# Nanobody mutations at a strand and loop of a Paenibacillaceae VOC family protein

The target is a vicinal oxygen chelate (VOC) family protein from Paenibacillaceae, and the sequence used may represent one domain of it. The binder is a 126-residue nanobody (VHH).

Target sequence: MATNPTGKTIPIFPCRSIDEQVEFYQALGFELTYRQARPNVYACVRHRITELHFFVLKQLEPSASYSMCYVSVPDVDDVYREFRERLKKACGKIPVKGFPRITKLNDLVEDRRFNLVDPAGNYLIIGQRHAVPKSIAGGPNEAERPTKFAVAYETAYKLTYGKEDHAQAARVLDLVLGKSAEASAPLRYKAFVLRADIAVSMDDPQLAKRYIGEAERLPLSAEEREEASAAADRLEELKSSWA

Starting nanobody: DVQLVESGGGLVQAGGSLRLSCAASGFDVVSHAMYWGRQAPGKGREWVSGIGGILGFTAYASSVKGRFTISRDNAKNTLYLQMNNLKPEDTALYYCVKPRNYDSEDEGYLNEDDYWGQGTQVTVSS

The predicted pose of the binder on its target:
């Protein structure tokens, strides 16, 4: 598309250690383009998706950070695959909690996105807008009424992956998980995997292991396993991140 | 090509003031750390002051703190050193310096392979 020249934004994020930050981004395939130690510590890195600058803030607490930017990319699946491969090489596993971490790639109403959270707690929200609104492309069949279980699952899913509101997602899902709900085996499986994922994010490993066990004990047919294949993939990721 | 051209030096009486300028080309002064250094007759090179890239943090040698002010004009791509209350011991050849792009904590200030201007002479008479 031929357009007028536009401005370019380069986020400048805080960190506690420039060396830790540069090492993390270089492992992801960013190139270090500038580093100064004096009079203050500052670094610049560059990747095909964005440029980033960093400065030191010694009192920084990663868990209290509000620093973020949205990076719009033409192929979010390609970036997600690259970053996961590189993190697995660098760390031996894909980090799913703490600082740093990479969240699940998720298909939301407006876009398809994931978060990359660096060692300092800065959020890179990396997304690709849908060409066609999701509600047009994937709305539920009007002839099938959603159960209370299905509504709770969808709500918790959006809270978890869209907003990272794990506490509210847990509250919503917990209303239905222990009750006799009319939920298919693959939906129950997906819900257990989601609840385990929430528990990991909330640093509750005993609860996460419990729901991983609940998911693994559900008998699924071959057809039901295909229907829940994305959740099964996520389950294996959760198991490998916790030992 | 990085080029640094200093000006504004001269002869001044003790207690006087001078403003040095460094016209820079080949890079943007806003994006990089920049230093002023000086060399008095018969002495080694001395770091005087620095300004950091982007955020513009400043630092000064203890011998000049409170008397000298480093600044830059990003639109003119020019570095300045305002020197007040000059003393005879400030007599030196003053250099504008751009450090290399990959600085480390193990290296001192004013490295031989940094980019240096030709210098401008400041002479303070008693």
């Amino acid at each position: 598309m031929a357009t007028n020249p536009t401005g370019k934004t380069i986020p400048i994020f805080p960190c506690r250690s420039i060396d830790e930050q540069v090492e993390f981004y270089q492992a992801l395939g960013f190139e270090l383009t500038y580093r100064q130690a004096r009079p203050n510590v500052y670094a610049c890195v560059r990747h095909r998706i964005t440029e980033l600058h960093f400065f030191v803030l010694k009192q920084l607490e990663p868990s209290a950070s509000y620093s973020m930017c949205y990076v719009s990319v033409p192929d979010v699946d390609d970036v997600y695959r690259e970053f996961r491969e590189r993190l697995k090489k660098a760390c031996g596993k894909i980090p799913v909690k703490g600082f740093p971490r990479i969240t699940k790639l998720n298909d939301l109403v407006e876009d398809r996105r994931f978060n990359l959270v660096d060692p300092a707690g800065n959020y890179l929200i990396i997304g690709q807008r849908h060409a066609v609104p999701k509600s047009i492309a994937g709305g539920p069949n009007e002839a099938e009424r959603p159960t209370k279980f299905a509504v709770a699952y969808e709500t918790a899913y959006k809270l978890t992956y869209g907003k990272e509101d794990h506490a509210q997602a847990a509250r919503v899902l917990d209303l239905v998980l222990g009750k006799s709900a009319e939920a298919s085996a693959p939906l129950r499986y997906k819900a257990f995997v989601l609840r385990a994922d929430i528990a990991v994010s909330m640093d509750d490993p005993q609860l996460a292991k419990r729901y991983i066990g609940e998911a693994e004990r559900l008998p699924l047919s071959a057809e039901e396993r295909e229907e829940a294949s994305a959740a099964a993939d996520r389950l294996e990721e959760l198991k490998s991140s916790w030992a | 090509d990085v080029q640094l051209v200093e000006s504004g030096g001269g002869l001044v009486q003790a207690g006087g003031s001078l403003r040095l300028s460094c016209a820079a080309s080949g890079f943007d002064v806003v994006s990089h750390a920049m230093y002023w250094g000086r060399q008095a007759p018969g002495k080694g090179r001395e770091w005087v002051s620095g300004i950091g890239g982007i955020l513009g943090f400043t630092a000064y040698a203890s011998s000049v703190k409170g008397r000298f002010t480093i600044s830059r004009d990003n639109a003119k791509n020019t570095l300045y050193l305002q020197m007040n209350n000059l003393k005879p011991e400030d007599t030196a050849l003053y250099y504008c310096v751009k450090p290399r792009n990959y600085d480390s904590e193990d290296e001192g200030y004013l490295n031989e392979d940094d980019y240096w201007g030709q210098g401008t002479q400041v002479t303070v008479s008693s």

The target site comprises a strand from L32 to Q36 and the following loop from A37 to V41, together with strand residues I12, Y42, C44 and H53 and helix residue D19. Both chains are numbered sequentially, without an antibody numbering scheme. Every statement about binding here rests on computed assessments of predicted structures, with nothing measured. Each mutant is made from, and compared with, the best design so far, called the incumbent. All mutations are in the binder.

## The CDR loops

The mutant A33R/I51L/I54W/Y109A is expected to be a weaker binder than the starting design. It puts a long cationic side chain in CDR1, alters two hydrophobic residues in CDR2 and removes a ring from CDR3. Neither design can be placed on the target with confidence, so contacts offer no explanation. The starting design remains the incumbent.

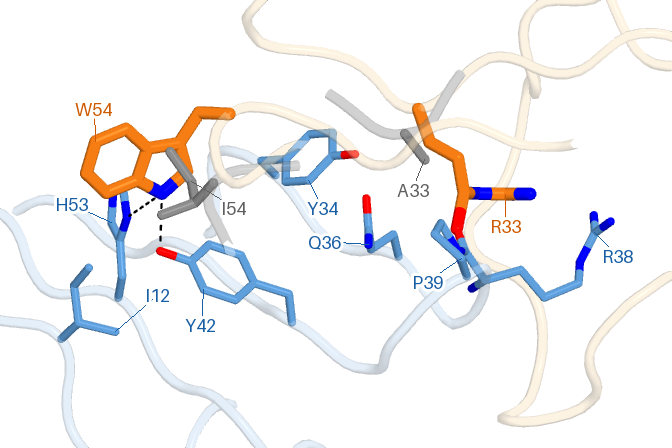
Binder mutations I54→W and A33→R with target Y34, Q36, R38 and Y42; in the close-ups, old side chains are gray, new ones orange and target residues blue. Only one of the repeated predictions is pictured each time, with dashes for its possible hydrogen bonds; the text counts only contacts that most of the models share.

With F57Y/N101G/Y109D, predicted binding is reduced. CDR2 gains a hydroxyl, while CDR3 receives a flexible glycine and an aspartate in place of a ring. The binding mode is still uncertain, which leaves the cause unresolved, and the mutations are dropped.

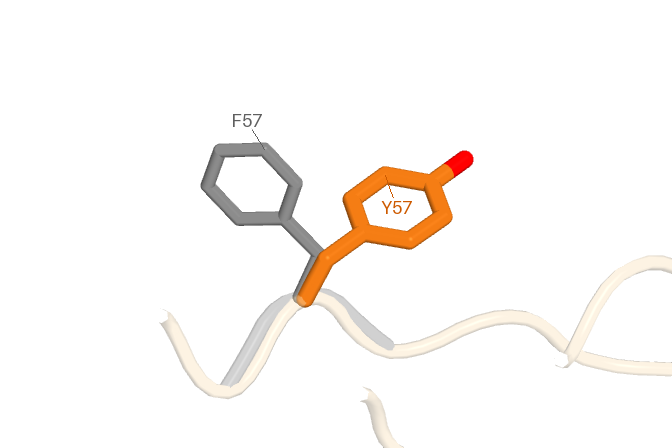
Binder mutation F57→Y, with the old binder laid onto the new pose and no target residue near enough to be drawn.

For D103→E in CDR3, the predicted effect is positive. A well-defined complex now emerges, in which binder E103 pairs its backbone with that of target R35, lies against target Q36 and A37, and hydrogen-bonds to the backbone of target A37 and R38. Glutamate has the charge of aspartate but one more methylene, and that reach plausibly brings its carboxylate to the amides of the target loop. This mutant becomes the incumbent.

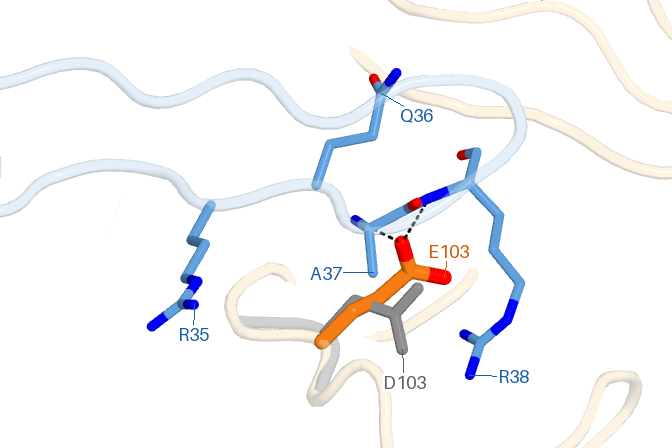
Binder mutation D103→E with target R35, Q36, A37 and R38.

## Around target Y34 to R38

S31G/A33M/S104T/G108R is far less likely to bind, by the model. In the incumbent, binder S31 only grazes target Y34, and binder S104 and G108 brush the target loop at R38. Binder A33 in CDR1 is more closely engaged, hydrogen-bonding through its backbone to target Y34 and resting against target Q36. The mutant has no reliable placement. Methionine may crowd the strand, or the new arginine may repel target R38, but the effects cannot be separated. None of the mutations is kept.

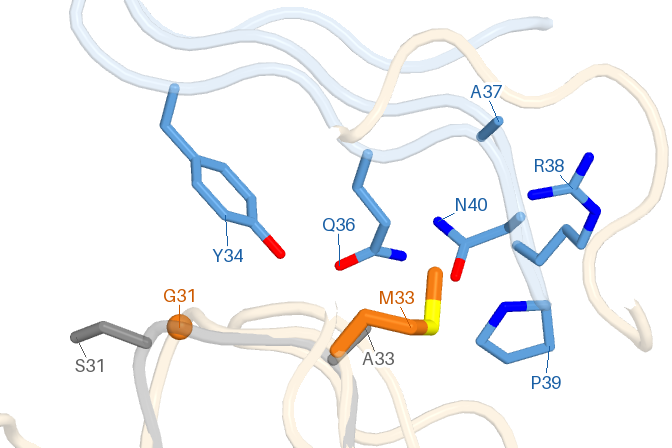
Binder mutations A33→M and S31→G, laid onto the earlier design's pose, with target Y34, Q36 and the A37–N40 loop segment.

Y35→F in CDR1 is predicted to be deleterious. Binder Y35 lies against target R38, and removing just its hydroxyl leaves the complex poorly defined. Phenylalanine could offer arginine a similar aromatic face, so the packing contact alone does not account for the result. Y35 stays.

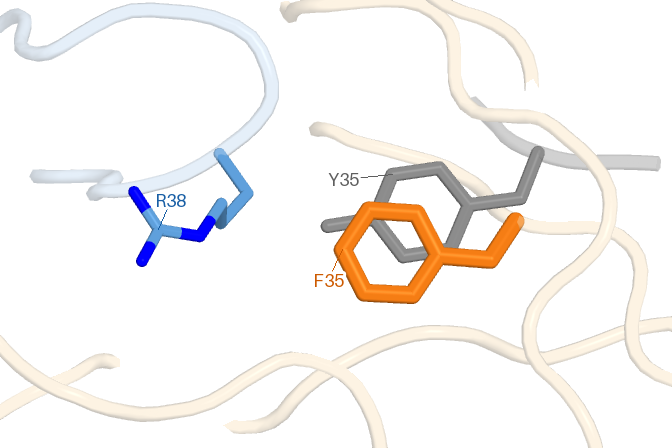
Binder mutation Y35→F with target R38.

Predicted binding is greatly reduced for Y35R/F57M/N101Y/Y109I. Beforehand, binder Y35 and Y109 both contact target R38, and binder F57 contacts target N40. Binder N101 sits against target Y34 and shares a backbone hydrogen bond with target R35. Afterward, no docking arrangement is convincing. Removing two rings from around an arginine and adding a like charge is a plausible cause, although the other mutations may contribute. The incumbent stands.

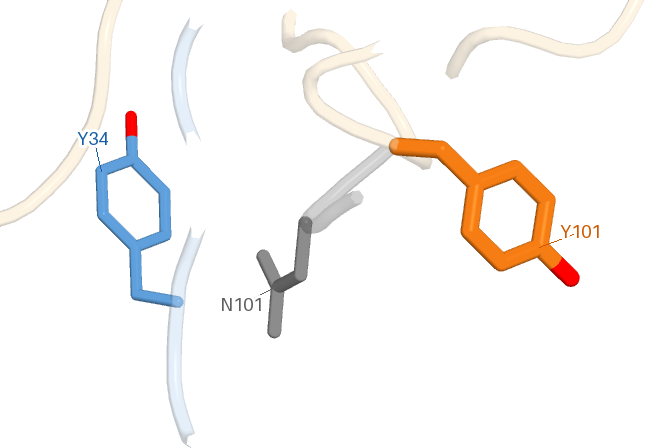
Binder mutation N101→Y, laid onto the earlier design's pose, with target Y34.

## The target's strands

I54→F in CDR2 gives what is expected to be a stronger binder. Isoleucine contacts target Y42, whereas phenylalanine extends across target Y34, Y42, C44 and H53. A flat, nonpolar ring appears to cover this largely aromatic patch better than a branched aliphatic side chain does. The earlier tryptophan came with other mutations and no defined complex, so it sets no size limit here. F54 is carried forward.

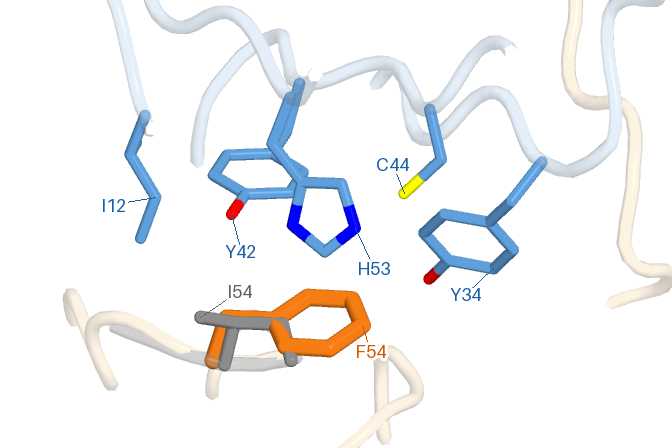
Binder mutation I54→F with target I12, Y34, Y42, C44 and H53.

With F57N/N101Q/Y102F, predicted binding is improved. In CDR2, N57 keeps the contact with target N40 using a smaller, polar side chain. In CDR3, Q101 retains the packing on target Y34 and the backbone bond to target R35, and adds a hydrogen bond to the backbone of target T33. Binder F102 covers target L32, T33 and Y34 as tyrosine did, but lacks its bond to the T33 backbone. The longer amide at 101 thus seems to take over a polar role from its neighbor, though no single mutation can be credited. All three enter the incumbent.

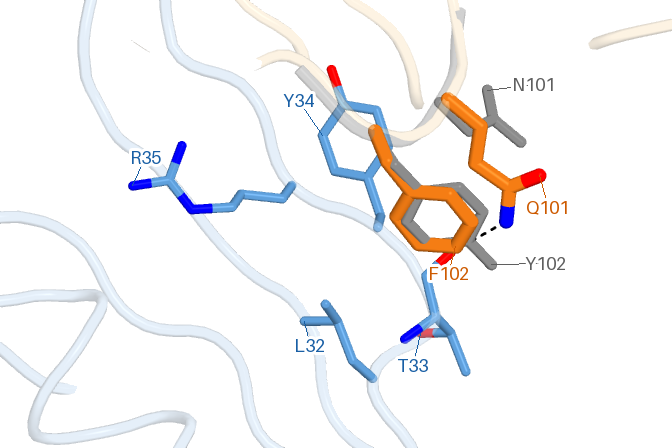
Binder mutations Y102→F and N101→Q with target L32, T33, Y34 and R35.

## Along the target's Q36–N40 segment

The predicted effect of E103→L is negative. In the incumbent, binder E103 hydrogen-bonds with target R35 and the backbone of target A37 and R38, and forms a salt bridge with R38. Leucine makes only glancing contact with target R35 to A37, and the backbone pairing with R35 shifts from binder Q101 and E103 to F102. Together with the aspartate comparison, this suggests that the position needs both reach and a hydrogen-bond acceptor. Glutamate is retained.

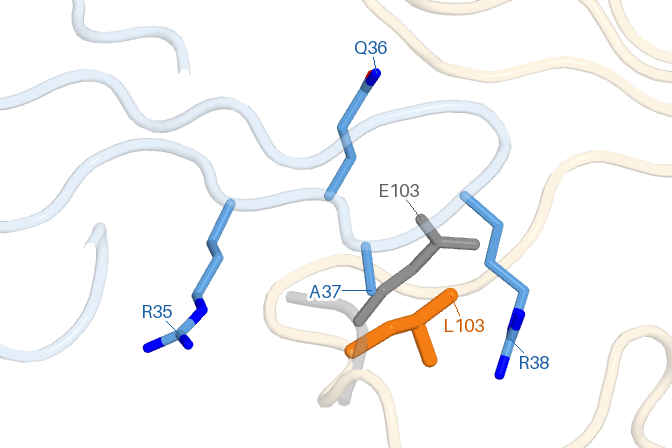
Binder mutation E103→L with target R35, Q36, A37 and R38.

A33→V is predicted to be strongly deleterious. Alanine at this CDR1 position holds its backbone against target Y34 and its methyl against target Q36, while the valine mutant cannot be docked with confidence. The fit probably depends on alanine's particular size and backbone geometry, which a β-branched residue would disturb. This agrees with the earlier mutants containing arginine or methionine here, and A33 stays.

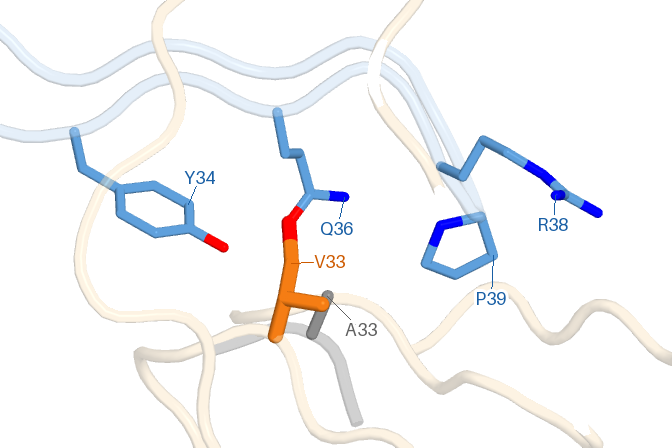
Binder mutation A33→V with target Y34, Q36, R38 and P39.

The mutant G52S/G53Y/Y109F is expected to be a much weaker binder. In CDR2 of the incumbent, G52 skims target Q36, P39 and N40, and the G53 backbone hydrogen-bonds to target Q36. Binder Y109 lies against target R38. The mutant loses this defined arrangement. Side chains on the glycines could obstruct the close approach of CDR2, but the missing hydroxyl at 109 may also matter. The mutations are discarded.

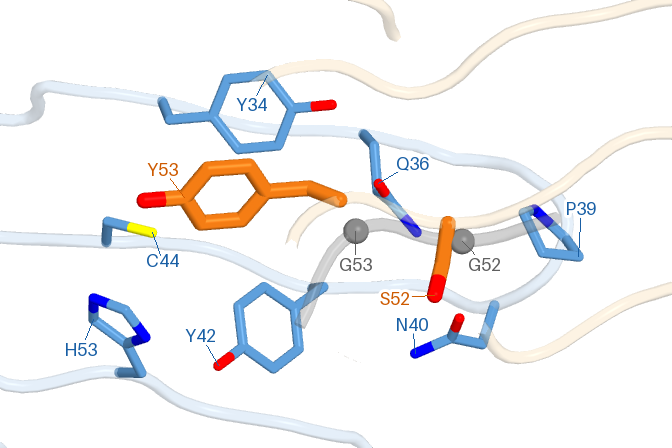
Binder mutations G53→Y and G52→S with target Y34, Q36, P39, N40 and Y42.

Predicted binding is essentially unchanged by E107→I in CDR3. Both residues hydrogen-bond to target R38 through the main chain, which may explain why the charge is dispensable. The neighboring backbone bond from binder G108 to R38 disappears without evident cost. The incumbent keeps E107.

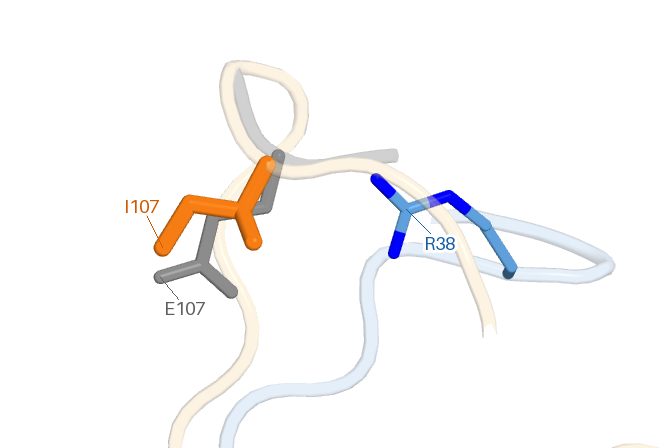
Binder mutation E107→I with target R38.

## The rim of the interface and the CDR1–CDR2 surface

S31R/M34V/I51L/R100P is more likely to bind, by the model. Binder residue 31 still touches target Y34 only lightly, as residue 51 does target P39, and binder residues 34 and 100 have no persistent target contact before or after. Elsewhere, binder A59 gains packing on target P39, while E103 loses its packing on target Q36 and G108 its bond to target R38. These changes do not clearly explain the gain. Valine and proline might help set the loop conformations, but neither is tested alone. The mutant becomes the incumbent.

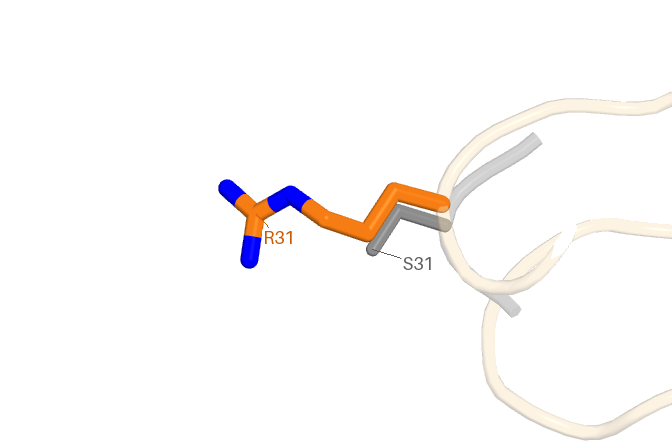
Binder mutation S31→R, with no target residue near enough to be drawn.

N57→M in CDR2 is predicted to be neutral. Methionine rests on target N40 as asparagine does, and binder E105 picks up a contact with target V41. Phenylalanine also contacted N40, so this packing seems to need no particular chemistry. N57 remains.

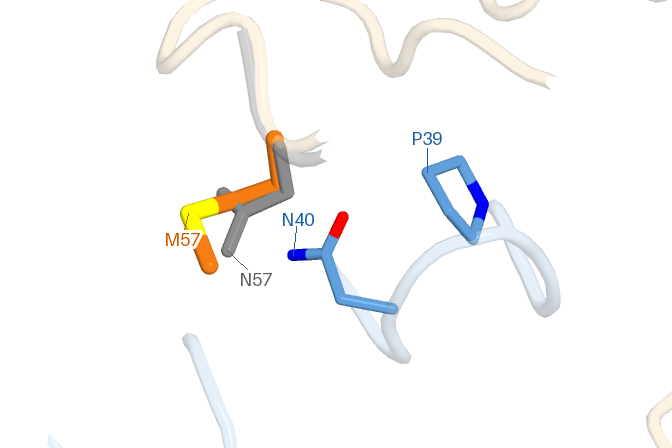
Binder mutation N57→M with target P39 and N40.

For H32→V in CDR1, predicted binding is reduced. Valine still meets target Y34, but binder F54 loses its own contact with that ring. Binder E105 shifts from target A37 to V41, and E103 regains target Q36. The flat imidazole may help organize the packing around target Y34 in a way valine cannot. Histidine is kept.

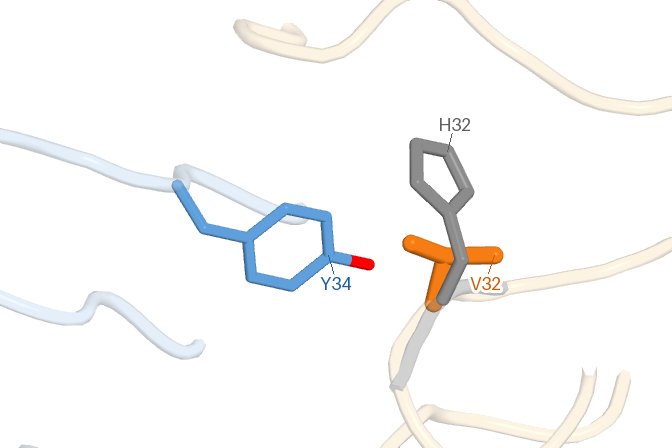
Binder mutation H32→V with target Y34.

A33G/N57K/F102Y has a strongly negative predicted effect. Binder A33 had engaged target Y34 and Q36, N57 target N40, and F102 target L32 to Y34, but the mutant's placement is unreliable. Tyrosine at 102 was compatible with earlier well-defined complexes, so suspicion falls more on the loss of alanine's methyl and backbone restraint, or on the added lysine charge. Neither is isolated, and the incumbent is unchanged.

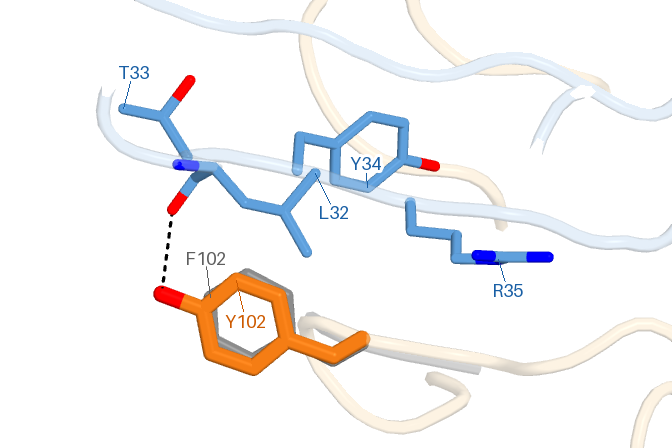
Binder mutation F102→Y with target L32, T33, Y34 and R35.

G52→L in CDR2 makes the nanobody far less likely to bind, by the model. Glycine only just reaches target Q36 and P39, yet with leucine the defined complex is lost. As with the earlier serine-containing mutant, the likely reading is that there is little room for a side chain, or that the loop needs glycine's backbone freedom. G52 is retained.

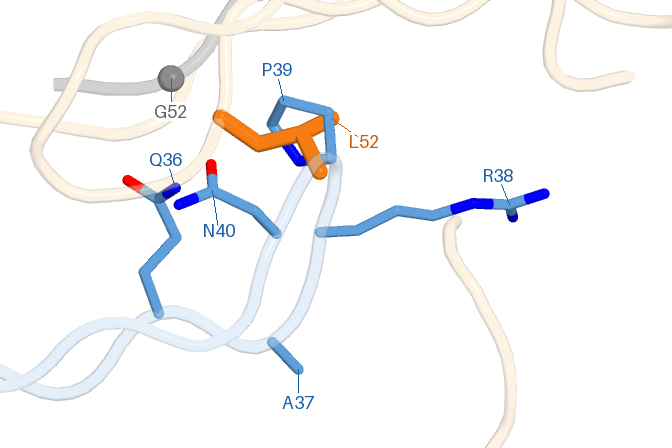
Binder mutation G52→L, laid onto the earlier design's pose, with target Q36, A37, R38, P39 and N40.

## The resulting interface

The best design overall is S31R/M34V/I51L/I54F/F57N/R100P/N101Q/Y102F/D103E. Its predicted binding is greatly improved over the start, and its interface is modelled with confidence.

Final nanobody: DVQLVESGGGLVQAGGSLRLSCAASGFDVVRHAVYWGRQAPGKGREWVSGLGGFLGNTAYASSVKGRFTISRDNAKNTLYLQMNNLKPEDTALYYCVKPPQFESEDEGYLNEDDYWGQGTQVTVSS

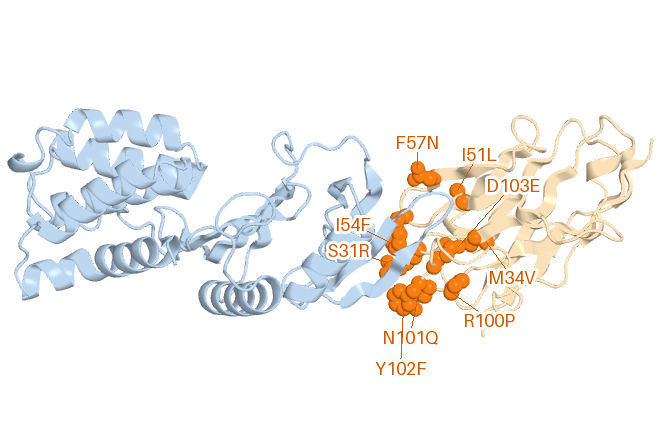
The whole final complex, with the target pale blue, the binder pale orange and side chains that differ from the start as orange spheres.

The predictions favor a binder whose CDR3 runs along the target strand. Binder Q101 and E103 pair with the backbone of target R35, Q101 also bonds to the backbone of target T33, and F102 covers target L32 to Y34. Position 103 favors glutamate over the shorter aspartate or nonpolar leucine. Binder E105 forms a salt bridge with target R35, although it also lies near the like charge of target D19.

Ring side chains are favored on either side. Binder F54 spans target Y34, Y42, C44 and H53, supported by H32 on target Y34 and L55 on target Y42. Binder Y35, Y109 and framework W47 surround target R38, with tyrosine preferred to phenylalanine at 35. Position 109 is never varied alone, so its requirements are less certain.

Near target Q36 and P39, the predictions favor small binder residues: A33, G52 and, on weaker evidence, G53, with A59 resting on P39. Positions 57 and 107 tolerate the single substitutions tried. The changes to avoid, by the model, are added bulk at binder positions 33 and 52, loss of the ring at 32 or the hydroxyl at 35, and replacement of the long acidic side chain at 103.